# Mutating a minibinder against a Vibrio BON domain-containing protein

Target, a BON domain-containing protein from Vibrio: MTKSYFHLTRGNSVKKNILILVTFLFILNGCAQFQSDKVNQRQWQEKSINSNVDAINHSPQFSGKIRVTSEVNEGAVILIGQATDEETKKNVESYVQTLPGVKKTYNQIRVRPLISFDQISNDVWLTTKVKSAILSEDKLDNYTIKVVTENKEVFLIGSAPPEEAEIAANIARHVAGVNKVVKAFTNKTSDSSSVNSTPATNLNDSSTTQNNPDNIVDDSPMVTDNSGLIIEEPNTLIDESDVSN

Starting binder: NRRRRKLLIFLLPARKQLLHLLAQVQPQGGGPDGQPAYNRLKRRIRTIEDVIDELEKDDDDDDDDDDDSDDPDDPDDPDDQHFFRKILIVLLL

All structures and effects here were computed by a structure prediction model, not measured, and real binding may differ.

## F10N and R44T

The first candidate combined F10N and R44T, and the predicted effect was strongly negative. In the binder's first helix, Phe10 had rested against target Lys131 and Ser132. In the second, Arg44 had hydrogen-bonded to target Ser121 and Asn122 and leaned on Trp125. With small polar residues at both sites, no reliable complex emerged, so neither mutation could be blamed individually. The starting design was kept.

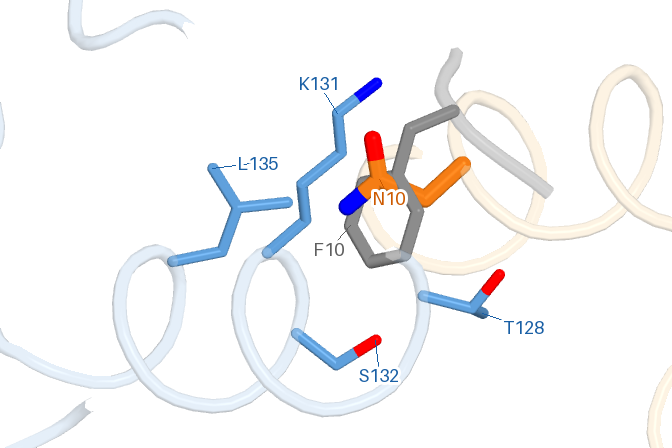
F10N near target Thr128, Lys131, Ser132 and Leu135, with the old side chain gray, the new one orange and the target's residues blue. Throughout, dashed lines are the polar contacts of just the one model drawn; only those that persist from model to model count as bonds in the text.

## L21V

With L21V, the binder was predicted to bind more weakly. Leu21, in the first helix, had reached target Phe117, Ile120 and Ser121. Valine kept the two hydrophobic partners but lost Ser121, and binder Arg44 lost its hydrogen bond to that serine. The shorter side chain probably filled the site less well in this setting, and the mutation was dropped.

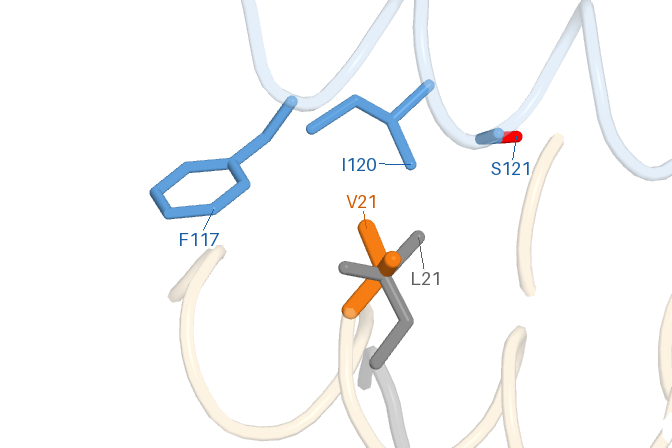
L21V beside target Phe117, Ile120 and Ser121.

## L21V and L41V

Pairing L21V with L41V was predicted to be harmless, but brought no gain and was not adopted. Val21 now touched only target Phe117, while second-helix position 41 stayed at the fringe, near target Ser121. Binder Leu88 gained a contact with target Ala133. L41V apparently offset the cost of L21V, although the contacts did not show clearly how.

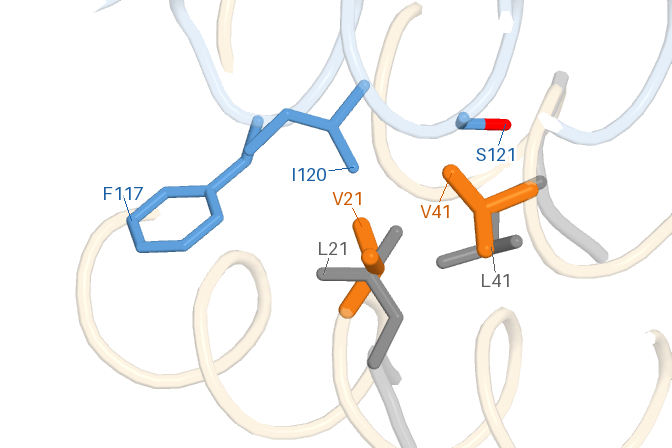
L21V and L41V with target Phe117, Ile120 and Ser121.

## R44Q

R44Q was computed to be favorable. Glutamine gave up arginine's hydrogen bonds to target Ser121 and Asn122 but still lay against Trp125. Far away, binder Arg3 and Lys6 gained hydrogen bonds to the backbone of target Ser136 and Asp141, respectively. The shorter, neutral side chain may have let the binder settle into a better overall position. This candidate became the best design so far.

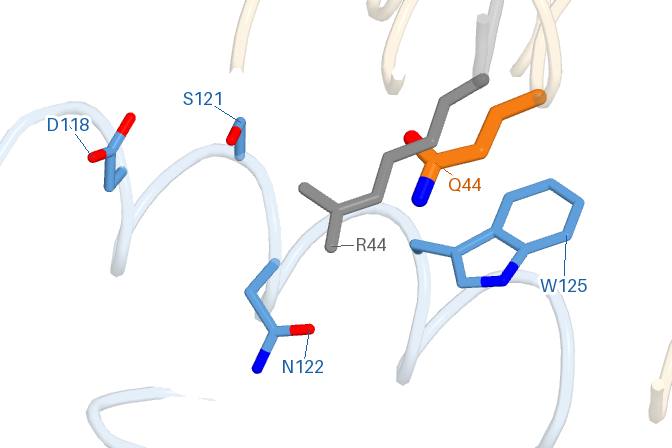
R44Q among target Asp118, Ser121, Asn122 and Trp125.

## K6R and I48V

The next candidate added K6R and I48V, and it was predicted to bind more tightly. In the first helix, Arg6 kept lysine's contact with target Leu135 and its salt bridge and backbone hydrogen bond with Asp141. It also bonded to the backbone of target Tyr143, plausibly because a guanidinium group can donate hydrogen bonds in several directions. In the second helix, Val48 retained target Trp125 but lost isoleucine's contact with Thr128. Their separate contributions were unknown, and both joined R44Q in the best design so far.

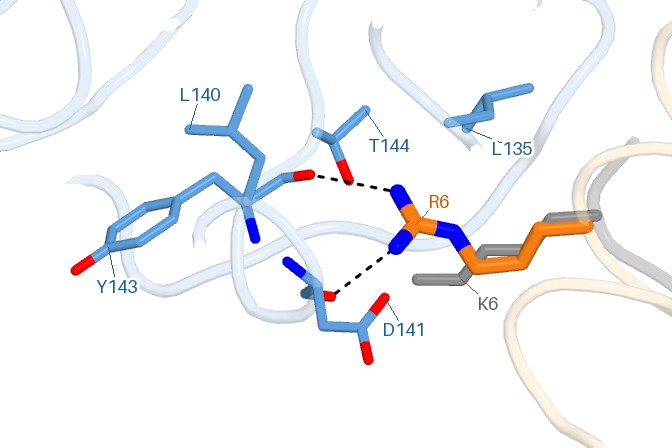
K6R beside target Leu135, Asp141 and Tyr143.

## F10K

On its own, F10K was predicted to be very harmful. Binder Phe10 had by now settled against target Thr128, Lys131 and Leu135, and with lysine the model found no convincing bound arrangement. A flexible, charged chain was probably a poor substitute for a broad nonpolar ring, especially beside the positive charge of target Lys131. Phenylalanine stayed.

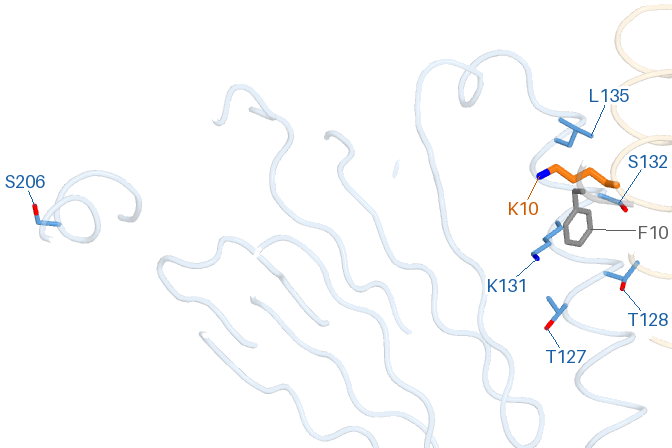
F10K near target Thr128, Lys131 and Leu135.

## Q28M and E54I

Together, Q28M and E54I had a neutral predicted effect. Binder position 28 lay in a loop and position 54 in the second helix, and neither held a lasting contact with the target before or after. The added hydrophobic surface apparently had nothing to meet, and neither mutation was kept.

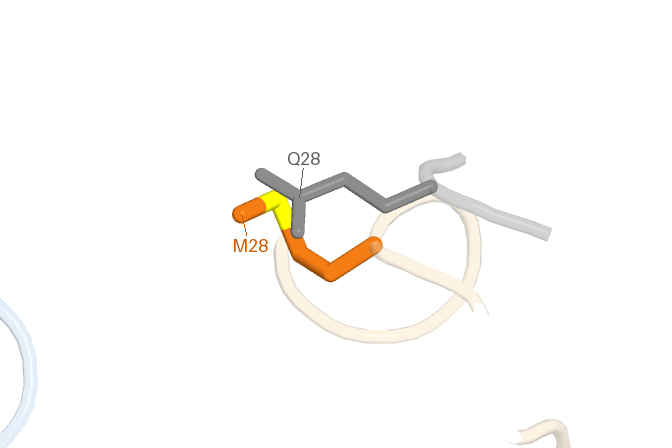
Q28M, with no target residue close enough to be drawn.

## F10I and L91M

The combination of F10I and L91M was computed to be highly unfavorable. Ile10 still met target Lys131 and Leu135 but missed Thr128, and binder Arg6 lost its hydrogen bond to target Tyr143. In the third helix, Leu91 had only grazed target Trp125, Lys129 and Ser132, and methionine made no stable contact. Losing the ring seemed the likelier cause, though this rejected candidate did not isolate it.

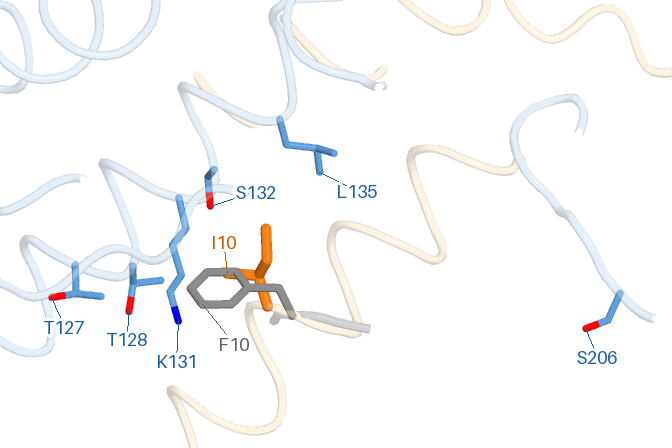
F10I with target Thr128, Lys131, Ser132 and Leu135.

## L7P and A14T

A candidate carrying L7P and A14T, both in the first helix, was predicted to bind far more weakly and was discarded. Thr14 gained a hydrogen bond to target Thr128, which alanine had only brushed. Pro7 kept leucine's contact with target Leu135 but lost Ser132, while binder Arg3 and Arg6 lost their bonds to the backbone of target Ser136 and Asp141. Proline lacks the amide hydrogen that helices rely on, so it may have distorted this end of the helix.

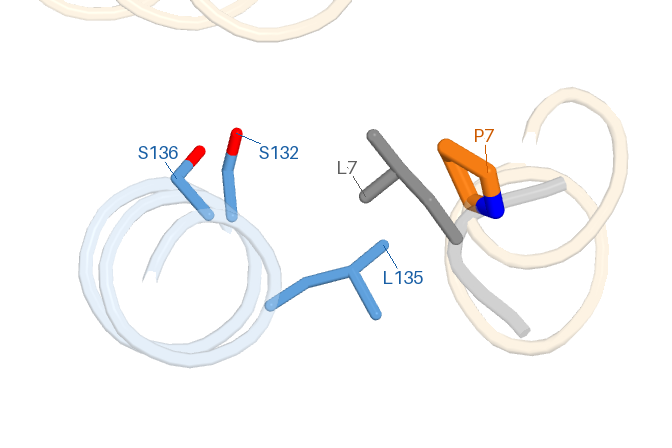
L7P next to target Ser132, Leu135 and Ser136.

## L41I and Q44E

For L41I with Q44E, the predicted effect was negative, and the pair was left behind. Ile41 pressed more closely on target Ser121 than leucine had, and Glu44 stayed against target Trp125, so lost contacts did not explain the result. Crowding at position 41 or a negative charge beside the indole ring could have been responsible.

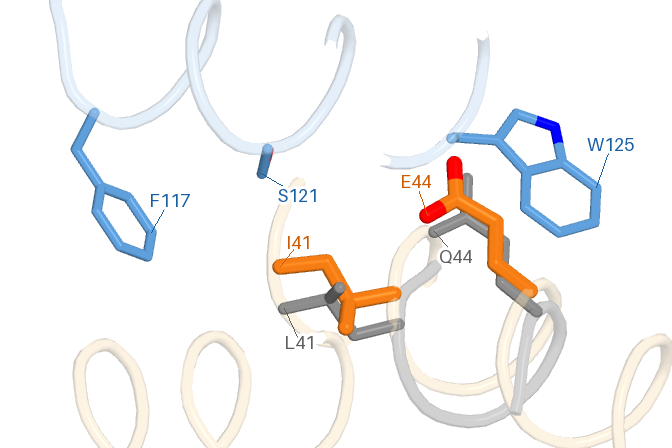
Q44E and L41I with target Phe117, Ser121 and Trp125.

## R3Q

R3Q was predicted to be harmless, without improving on the best design so far, which kept arginine. Near the start of the first helix, glutamine preserved the hydrogen bond to the backbone of target Ser136, stayed against Asp138 and Asp141, and added a hydrogen bond to Asp138. This suggested that hydrogen bonding could serve here without a positive charge.

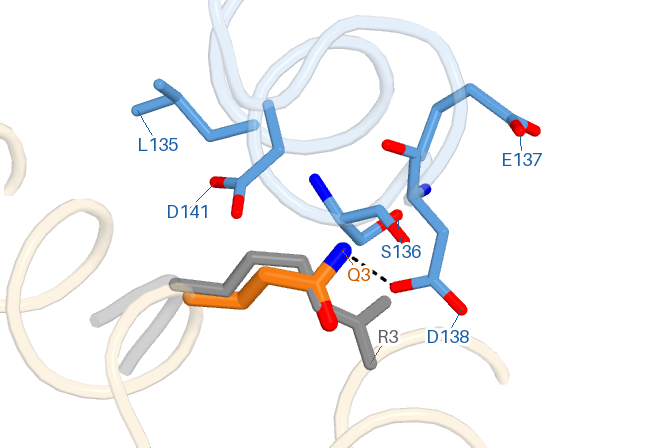
R3Q beside target Ser136, Asp138 and Asp141.

## A37I and L92A

Introducing A37I and L92A left predicted binding about the same. In the second helix, Ile37 reached target Phe117 and Asp118, where alanine had only skimmed Asp118. In the third, Ala92 lost leucine's contacts with target Lys129 and Val175. Either the gain and loss cancelled or both mattered little, and neither mutation was carried forward.

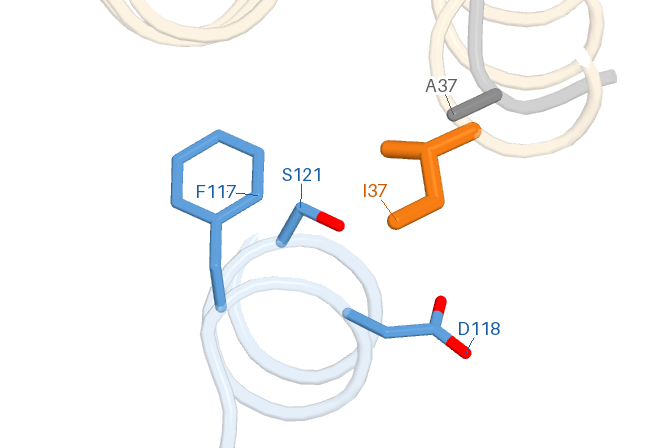
A37I near target Phe117, Asp118 and Ser121.

## F10I and F84T

When F10I was combined with F84T, the predicted effect was severely negative. Ile10 again missed target Thr128, and Thr84, in the third helix, lost phenylalanine's contact with target Ser136. Binder Arg3 and Arg6 also lost their bonds to the backbone of target Ser136 and Asp141. The recurring F10I was the natural suspect, although F84T may have contributed. Both phenylalanines were retained.

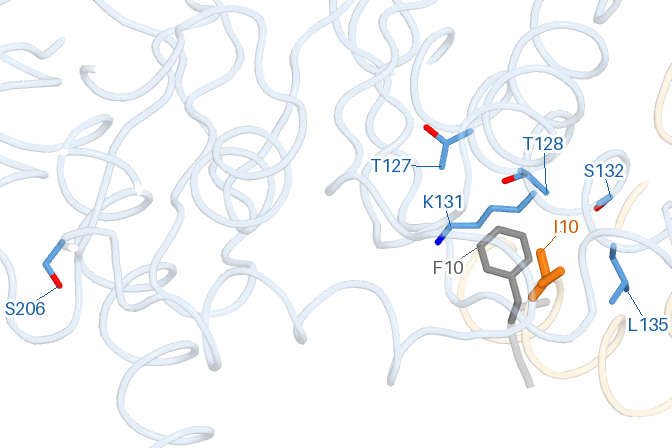
F10I among target Thr128, Lys131, Ser132 and Leu135.

## Q28M

Tested alone, Q28M was computed to be neutral and was not kept. Like glutamine, methionine in this loop had no persistent target partner. A salt bridge between binder Arg40 and target Asp118 returned, but it had also appeared in much poorer candidates and so seemed a weak guide to quality.

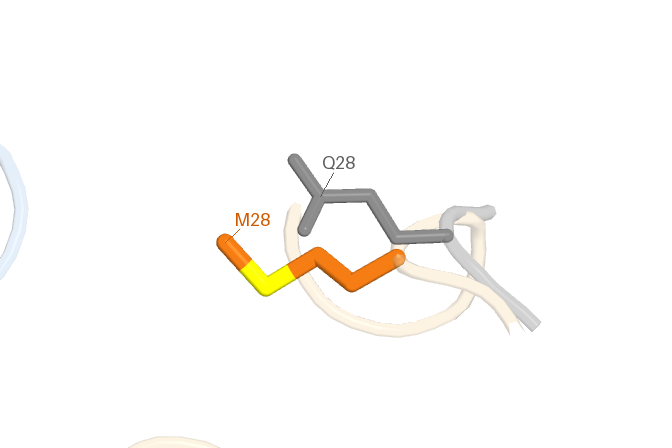
Q28M, with no target residue near enough to show.

## R3H and V48I

R3H together with V48I made little difference to predicted binding, and the pair was not adopted. His3 traded arginine's bond to the backbone of target Ser136 for hydrogen bonds to Asp138 and Asp141, while binder Arg6 lost its bonds to the target backbone. Ile48, the starting residue, touched target Trp125 just as valine had. Both positions appeared to allow some variety, though opposing effects could not be excluded.

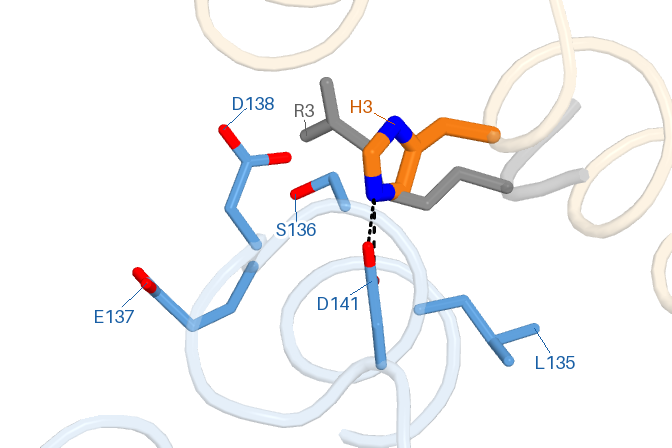
R3H near target Ser136, Asp138 and Asp141.

## Q17E and L92A

The pair Q17E and L92A was predicted to be neither helpful nor harmful, and was set aside. In the first helix, glutamate lay against target Val124 as the similarly shaped glutamine had. Ala92 lost target Val175 and kept only a glancing contact with Lys129. This further neutral result with L92A suggested that leucine's contacts there were dispensable.

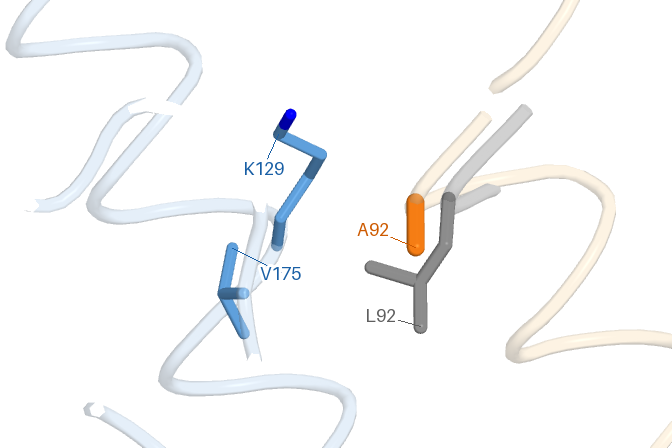
L92A with target Lys129 and Val175.

## F10L and Q24L

With F10L and Q24L, the binder was predicted to bind much more weakly, so neither was kept. Leu24, in the first helix, preserved glutamine's contact with target Phe117. Leu10, however, touched only target Lys131, losing Thr128 and Leu135, and binder Arg6 lost its bonds to the target backbone. Q24L could not be cleared, but the pattern suggested that hydrophobicity alone did not replace the ring.

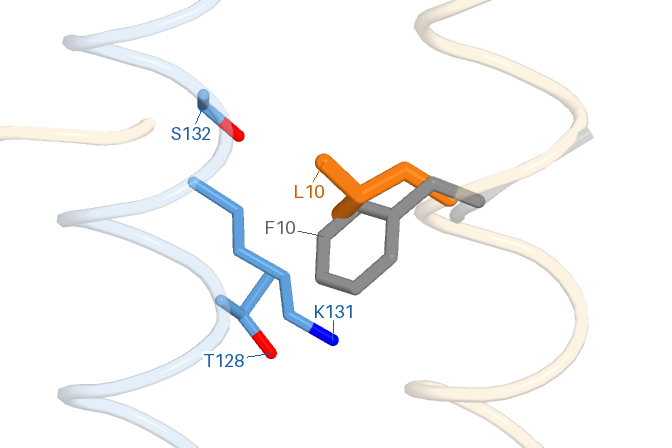
F10L near target Thr128, Lys131 and Ser132, with the old binder laid onto the new pose.

## The final design

The best design overall carried K6R, R44Q and I48V. It had a confidently modelled interface and was computed to be far more favorable than the start.

Final binder: NRRRRRLLIFLLPARKQLLHLLAQVQPQGGGPDGQPAYNRLKRQIRTVEDVIDELEKDDDDDDDDDDDSDDPDDPDDPDDQHFFRKILIVLLL

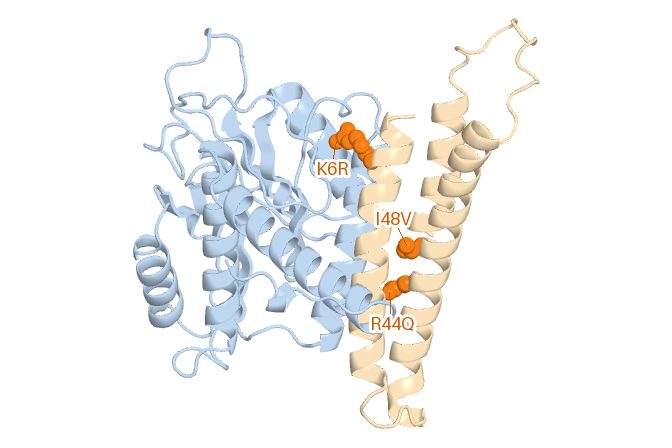
The whole final complex, with the target pale blue, the binder pale orange and the side chains that differ from the start as orange spheres.

## What the target wants from a binder

The predictions favored a first helix running along the target from Phe117 to the loop around Asp141. Its clearest requirement was phenylalanine at position 10, against target Thr128, Lys131 and Leu135. Every candidate that replaced it, whether with a polar, charged or aliphatic residue, fared far worse. Leucine was the safer choice at position 7, beside target Leu135, and at position 21, beside target Phe117.

At the target's acidic loop, the predictions favored hydrogen-bond donors: arginine at binder position 6, and arginine, glutamine or histidine at position 3. Against target Trp125, they preferred neutral glutamine to arginine at position 44, with valine or isoleucine at 48. Binder positions 28, 54 and 92 appeared to matter little.

Besides losing Phe10, the changes to avoid were proline at position 7 and, more tentatively, glutamate at 44, although each was tested only alongside another mutation.